# Antibody substitutions against an archaeal KEOPS complex subunit

The target was a KEOPS complex subunit from Archaea.

Target sequence: MGEQEYEVEITHEGEEEVLRKFLAAMPNFGDNGSKIVAEISNNILRIKITAGDIKTIRSLGDKVMVAMAEIEDSL

Starting antibody Fv, numbered sequentially along each chain: VH: EVQLVESGGGVVQPGGSLRLSCAASGFLFWLSSMHWVRQAPGKGLEWVSVIRAAGGKTYYADSVKGRFSISRDDSKNSLYLQMNSLRTEDTALYYCAKMQRIVFKTGGKIVYSEGVWGQGTTVTVSS VL: QSVLTQPPSASGTPGQRVTISCSGSSSNIGRRVVNWYQQLPGTAPKLLIYSNNNRPSGVPDRFSGSKSGTSASLAISGLQSEDEADYYCAASLRRYVLVFGGGTKLTVL

The predicted pose of the binder on its target:
Amino acid sequence: MGEQEYEVEITHEGEEEVLRKFLAAMPNFGDNGSKIVAEISNNILRIKITAGDIKTIRSLGDKVMVAMAEIEDSL
Amino acid sequence: EVQLVESGGGVVQPGGSLRLSCAASGFLFWLSSMHWVRQAPGKGLEWVSVIRAAGGKTYYADSVKGRFSISRDDSKNSLYLQMNSLRTEDTALYYCAKMQRIVFKTGGKIVYSEGVWGQGTTVTVSS
Amino acid sequence: QSVLTQPPSASGTPGQRVTISCSGSSSNIGRRVVNWYQQLPGTAPKLLIYSNNNRPSGVPDRFSGSKSGTSASLAISGLQSEDEADYYCAASLRRYVLVFGGGTKLTVL
């Protein structure tokens, strides 16, 4: 049975100072064949989520979006 | 084959109400912020509203704030726009749009990345 | 009346280069990305340029975007008859709140 790799990349534009708040709030996941990687370049925050199944993509995606919303609501 | 299909447009009198629907398919709807954009006959594009993915927080153009309400049902891949206290200036073709670029890949192959717009549903407000 | 100002019309002949401007302010274009949309007659808008100067897959390289200060520009080189359309710039006014320019009707003579 072959394994499927799923990947989602989300971008968010903003001032670097604000983007660093979003970056600091990103969930720290990096095991069991799944991970969240985030970086800031040119006033764009790029968040990449990889996982071996779509259920994990949904779970990690929800955590990322909740974290983004919490930071946005505190600004 | 990302698709957005709007429905619910029609003719109403000023002060009336309409509810627009948008059926989505072919992308991870629950991850996407979703927009309504309108275009009056012979005029340009006007952004109306957005509902963000997580938490469902909503934002509106000043011209519709307090009268329109955007909502979503992620279990049905559907977006809605409740329009109350309609005015003649609300007459337009209403588009549902996925405007955020989200890149989704399976097995290294891009499934979708760019935003997409529906074909629109017409709202006419006249006496 | 949009806070993003575009010329209402532009024209050119096949093979020429045409530019369409989009003027804003420090609070929008000056600090936020600009997207461009093409709307062919009778169709929904289509994304043409994203994040100031990137082309989506399927958009010919004769379309290019740029941003300087509080203004953005769409350039179309090697103009073709199928480029006759309405063109809109778009940017955020503030987080999640968007605005379109007034639009430019491009005529290919």

All structures and binding effects described here were computed, not measured.

## Heavy-chain Thr106Val

The first design, Thr106Val in CDR-H3, ranked better than the starting antibody. Threonine had packed against target Tyr6, and valine reached Gln4 as well. Replacing a hydroxyl with a methyl group may have helped this slightly broader packing. The design became the current lead.

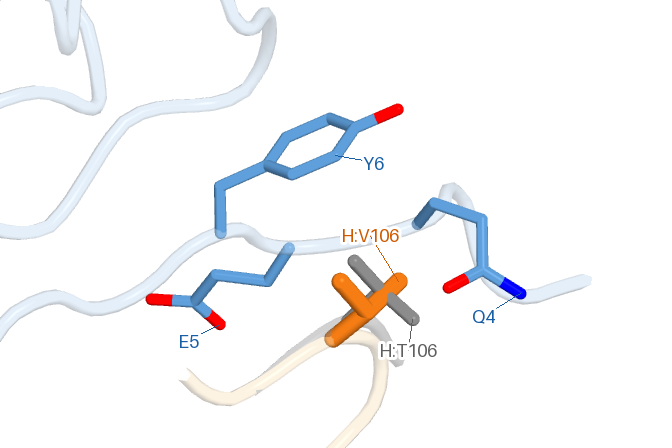
Heavy-chain Thr106Val, with the old side chain gray, the new one orange and target Gln4, Glu5 and Tyr6 blue. Only one of the repeated predictions is pictured each time, with dashes for its possible hydrogen bonds; the description keeps to bonds found in a majority of the models.

## Light-chain Ser51Ala

Ser51Ala in CDR-L2 weakened predicted binding. Serine had hydrogen-bonded to target Glu13, whereas alanine only packed against Glu13 and Ile44. The heavy chain gained contacts with target Ile10 and Thr11, so the contacts gave no clear reason for the decline.

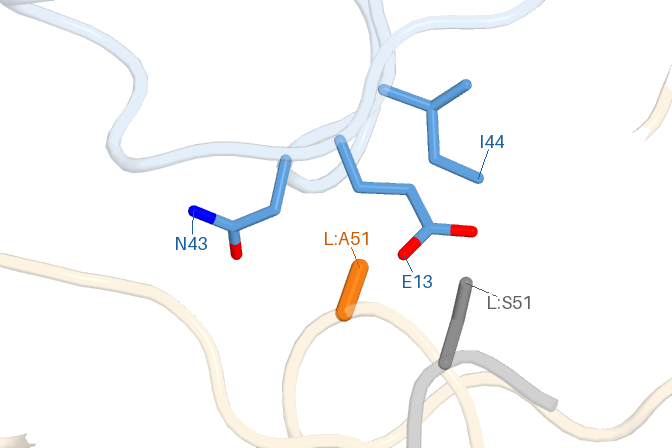
Light-chain Ser51Ala near target Glu13, Asn43 and Ile44.

## Light-chain Ser51Lys

Ser51Lys was predicted to be tolerated, without improving on the current lead. The longer side chain gave up target Glu13 and hydrogen-bonded to Thr11, apparently an even trade.

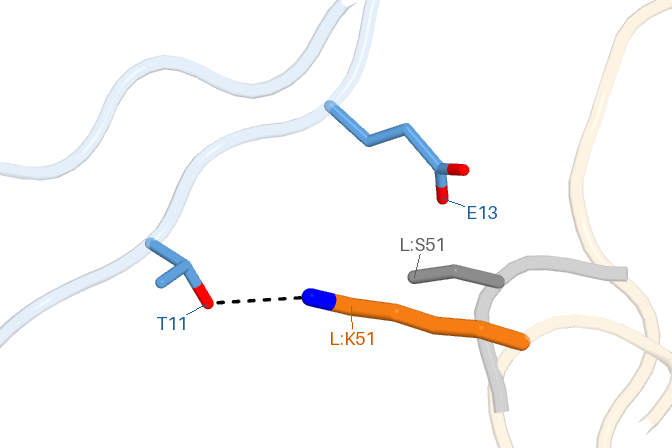
Light-chain Ser51Lys near target Thr11 and Glu13.

## Light-chain Arg95Lys

Arg95Lys in CDR-L3 ranked about the same as the current lead. Lysine kept the packing on target Glu72 but lost arginine's packing and salt bridge with Asp73. That bridge seemed dispensable, at least while a positive charge remained near this acidic patch.

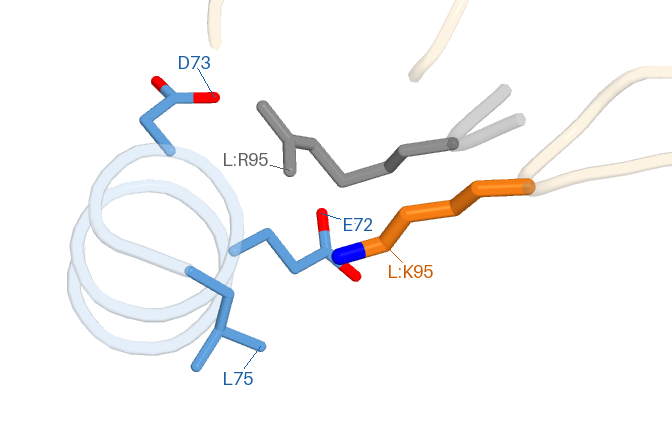
Light-chain Arg95Lys near target Glu72, Asp73 and Leu75.

## Heavy-chain Val106Tyr

Val106Tyr left predicted binding essentially unchanged. Tyrosine lay against target Gln4 and Tyr6 just as valine had, so the aromatic ring fitted but found no new partner.

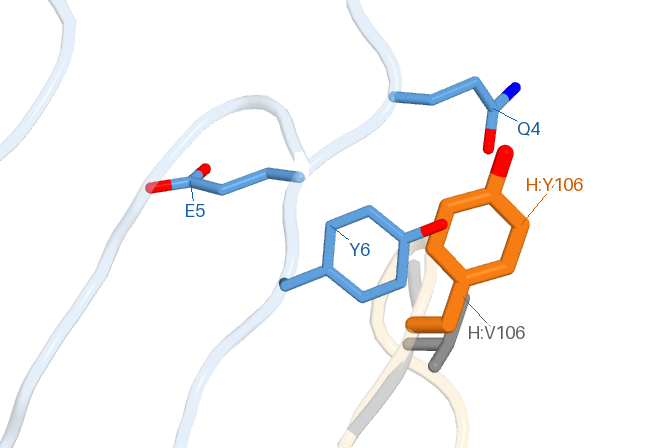
Heavy-chain Val106Tyr near target Gln4, Glu5 and Tyr6.

## Heavy-chain Gly107Ala

Gly107Ala in CDR-H3 came out level in the prediction. Both residues made a backbone-to-backbone hydrogen bond with target Glu5. Such a bond needs no particular side chain, provided the loop can hold its shape.

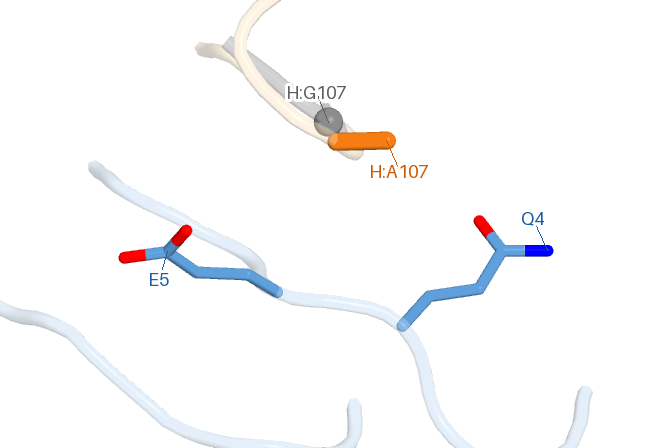
Heavy-chain Gly107Ala near target Gln4 and Glu5.

## Light-chain Ser51Ile

Ser51Ile ranked alongside the current lead. Isoleucine exchanged serine's contacts with target Glu13 for hydrophobic packing on Ile44, and heavy-chain Lys57 lost its salt bridge to target Asp73. The Glu13 hydrogen bond was therefore not essential, and its loss alone could not explain the alanine result.

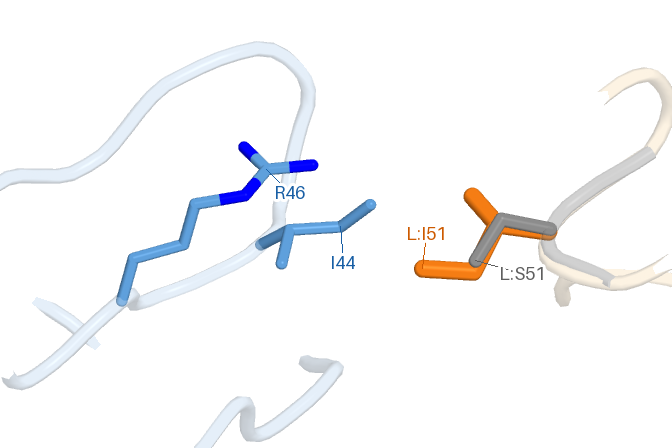
Light-chain Ser51Ile near target Ile44 and Arg46, with the old binder laid onto the new pose.

## Light-chain Tyr96Met

Tyr96Met in CDR-L3 made the antibody more likely to bind, by the model. Tyrosine had packed against target Glu72 and hydrogen-bonded to it, while methionine made no consistent target contact.

The new contacts were in the heavy chain: Lys57 packed on target Asp73, Tyr59 hydrogen-bonded to Asp73, and Ile102 packed on target Ile10. Replacing a rigid ring with a flexible side chain may have let the other loops settle better. This design became the current lead.

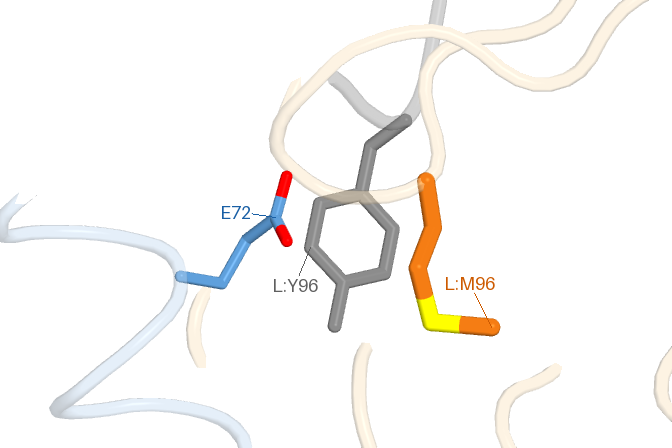
Light-chain Tyr96Met near target Glu72.

## Heavy-chain Leu31Pro

Leu31Pro in CDR-H1 was predicted to be damaging. Leucine had spanned target Val8 on a strand and Gly61 and Met65 on a helix, but proline only grazed Met65. Heavy-chain Trp30 picked up target Gly61 and heavy-chain Arg52 formed a salt bridge with target Asp73, apparently too little to replace that nonpolar packing.

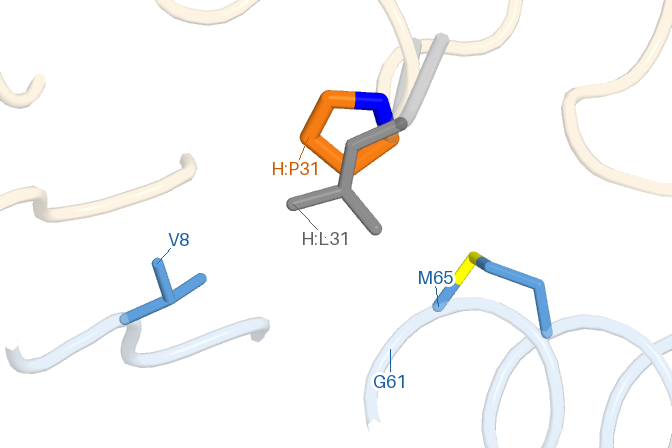
Heavy-chain Leu31Pro near target Val8, Gly61 and Met65.

## Heavy-chain Leu31Val

Leu31Val ranked worse than the current lead. Valine too made only marginal contact with target Met65, and heavy-chain Ile102 left target Ile10, although heavy-chain Arg52 and Arg101 gained polar contacts. Since valine lacks proline's backbone constraint, insufficient reach was the simplest explanation for both results.

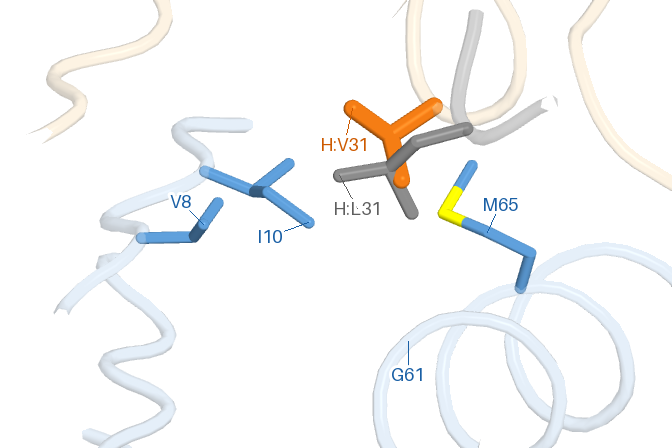
Heavy-chain Leu31Val near target Val8, Ile10, Gly61 and Met65.

## Heavy-chain Phe104Leu

With Phe104Leu in CDR-H3, predicted binding was far weaker. The phenyl ring had packed against target Tyr6, Val8 and Ile54, where strand meets helix. Leucine merely brushed Glu7 and Val8, and new polar contacts from heavy-chain Arg52 did not compensate. The site seemed to need the size and flat shape of a ring as well as hydrophobicity.

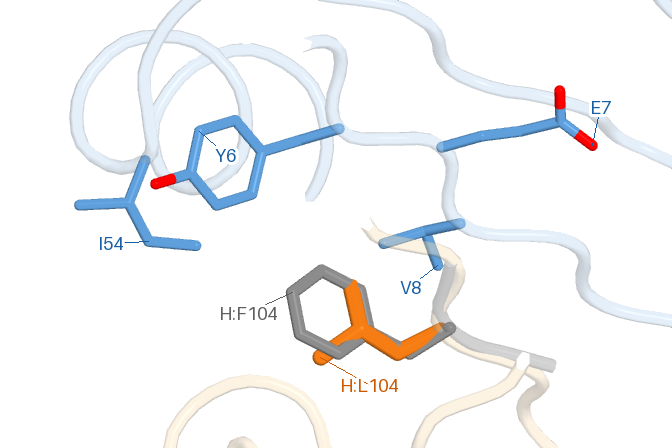
Heavy-chain Phe104Leu near target Tyr6, Glu7, Val8 and Ile54.

## Heavy-chain Ala53Trp

Ala53Trp in CDR-H2 came out behind in the prediction. Alanine had scarcely reached target Met65, whereas tryptophan packed on Met65 and Met68 and hydrogen-bonded to the Met65 backbone. Other heavy-chain contacts shifted: Trp30, Leu31 and Arg52 gained partners, but Tyr59 lost target Asp73 and Ile102 lost target Ile10. The bulky ring may have disturbed the wider fit.

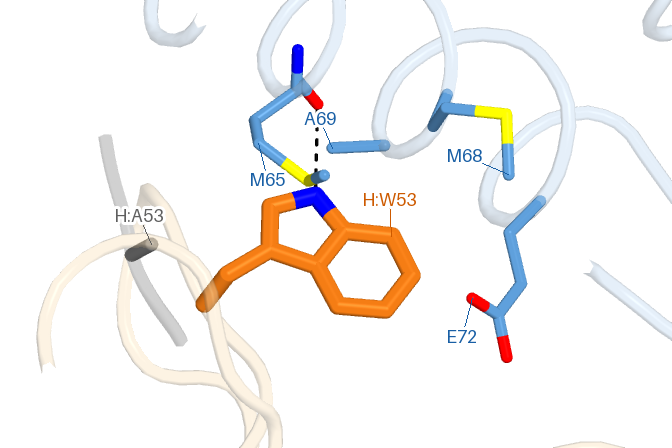
Heavy-chain Ala53Trp near target Met65, Met68, Ala69 and Glu72.

## Heavy-chain Gly107Arg

Gly107Arg was predicted to be neutral. Arginine preserved the backbone hydrogen bond to target Glu5 and added packing and a salt bridge with it. Charge pairs on flexible loops often yield little, because both partners must give up water and mobility.

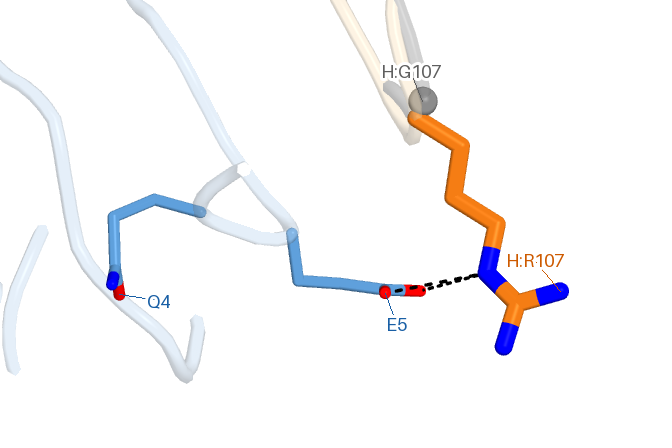
Heavy-chain Gly107Arg near target Gln4 and Glu5.

## Light-chain Ser51Asn

Ser51Asn made no clear difference to predicted binding. Asparagine lost serine's hydrogen bond and hardly met target Glu13, again suggesting that this bond was optional.

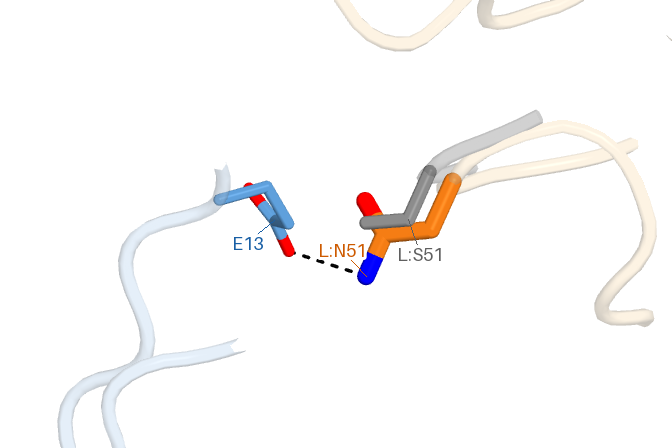
Light-chain Ser51Asn near target Glu13.

## Light-chain Arg95Lys with Met96 present

Arg95Lys, now beside Met96, ranked level with the current lead. Lysine retained the packing and backbone hydrogen bond to target Glu72 but lost the salt bridge to Asp73. Heavy-chain Arg52 bridged to Asp73 instead and hydrogen-bonded to the target Ala69 backbone, perhaps offsetting the loss.

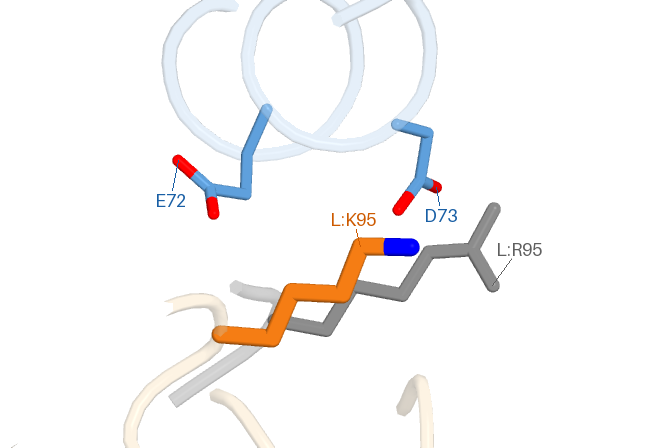
Light-chain Arg95Lys near target Glu72 and Asp73.

## Heavy-chain Trp30Asp

Trp30Asp in CDR-H1 made binding less likely, by the model. Tryptophan had covered Ile57 and Arg58 on the target helix. Aspartate kept Arg58 and formed a salt bridge with it, but lost Ile57. The heavy chain also gained hydrogen bonds to target Thr11 while losing packing on Ile10, Met65 and Asp73. A charge pair seemed a poor replacement for the ring's broad surface.

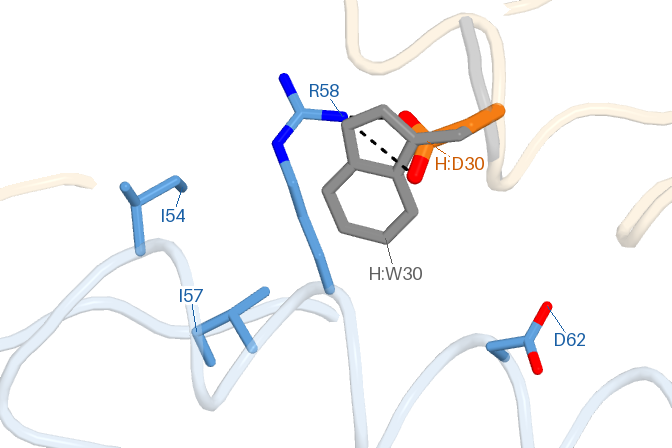
Heavy-chain Trp30Asp near target Ile54, Ile57, Arg58 and Asp62.

## Heavy-chain Arg52Trp

Arg52Trp in CDR-H2 was predicted to be advantageous. In the current lead, arginine had packed only on target Ala69. Tryptophan extended across Met68, Ala69 and Glu72, a partly nonpolar helix face that plausibly suited its flat ring.

Heavy-chain Leu31 moved from target Met65 to Ile10, and heavy-chain Gln100 and Arg101 hydrogen-bonded to the target Thr11 backbone. Heavy-chain Lys57 lost its packing on target Asp73, and heavy-chain Tyr59 its hydrogen bond there. The design became the current lead.

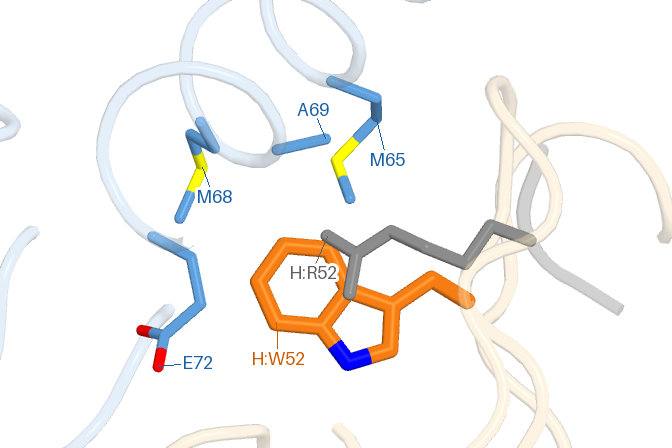
Heavy-chain Arg52Trp near target Met65, Met68, Ala69 and Glu72.

## Heavy-chain Val106Thr

Val106Thr, which restored the original residue, ranked about the same, so valine stayed. Both side chains packed only on target Tyr6, and heavy-chain Leu31 lost contact with target Gly61. Valine no longer reached target Gln4 in this background, which may explain why its earlier advantage had faded.

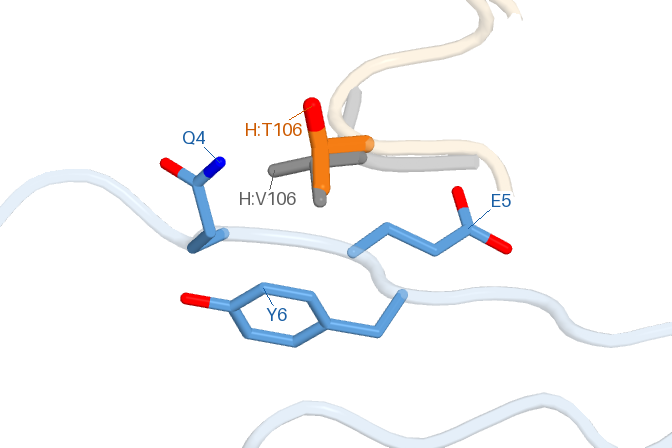
Heavy-chain Val106Thr near target Gln4, Glu5 and Tyr6.

## The final design

The best design carried heavy-chain Arg52Trp and Thr106Val with light-chain Tyr96Met. It ranked far better than the starting antibody, and its interface was predicted with confidence.

Final sequence: VH: EVQLVESGGGVVQPGGSLRLSCAASGFLFWLSSMHWVRQAPGKGLEWVSVIWAAGGKTYYADSVKGRFSISRDDSKNSLYLQMNSLRTEDTALYYCAKMQRIVFKVGGKIVYSEGVWGQGTTVTVSS VL: QSVLTQPPSASGTPGQRVTISCSGSSSNIGRRVVNWYQQLPGTAPKLLIYSNNNRPSGVPDRFSGSKSGTSASLAISGLQSEDEADYYCAASLRRMVLVFGGGTKLTVL

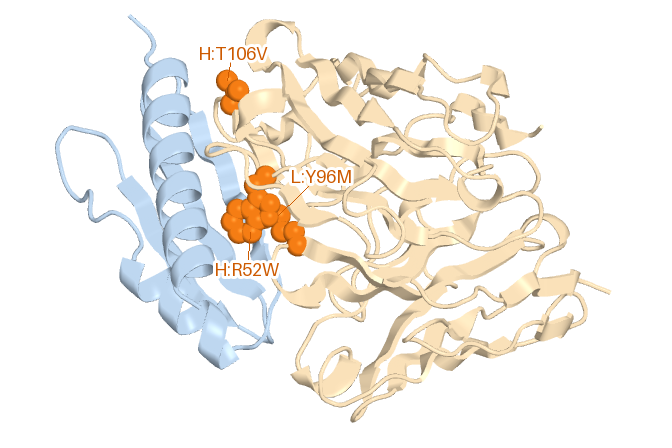
The final complex, with the target pale blue, the binder pale orange and side chains that differ from the start as orange spheres.

## What this target wants from a binder

The predictions favored large hydrophobic side chains at specific heavy-chain positions: Phe104 against target Tyr6, Val8 and Ile54; Leu31 between the target's strand and helix; Trp30 over target Ile57 and Arg58; and Trp52 across target Met68, Ala69 and Glu72.

Backbone hydrogen bonds from heavy-chain Arg101, Val103, Lys105 and Gly107 paired CDR-H3 with target Thr11, Glu9, Glu7 and Glu5. Basic residues met the acidic surroundings: heavy-chain Lys57 and Lys105 with target Asp73 and Glu7, and light-chain Arg31, Arg32, Arg94 and Arg95 with target Glu15, Glu17 and Glu72. Where tested, however, individual salt bridges seemed to count for little.

At light-chain 96, the model preferred methionine, which finally rested on target His12, to tyrosine. Heavy-chain 106 and 107 and light-chain 51 were fairly permissive. The predictions argued against shrinking heavy-chain 30, 31 or especially 104, and against tryptophan at heavy-chain 53 or alanine at light-chain 51.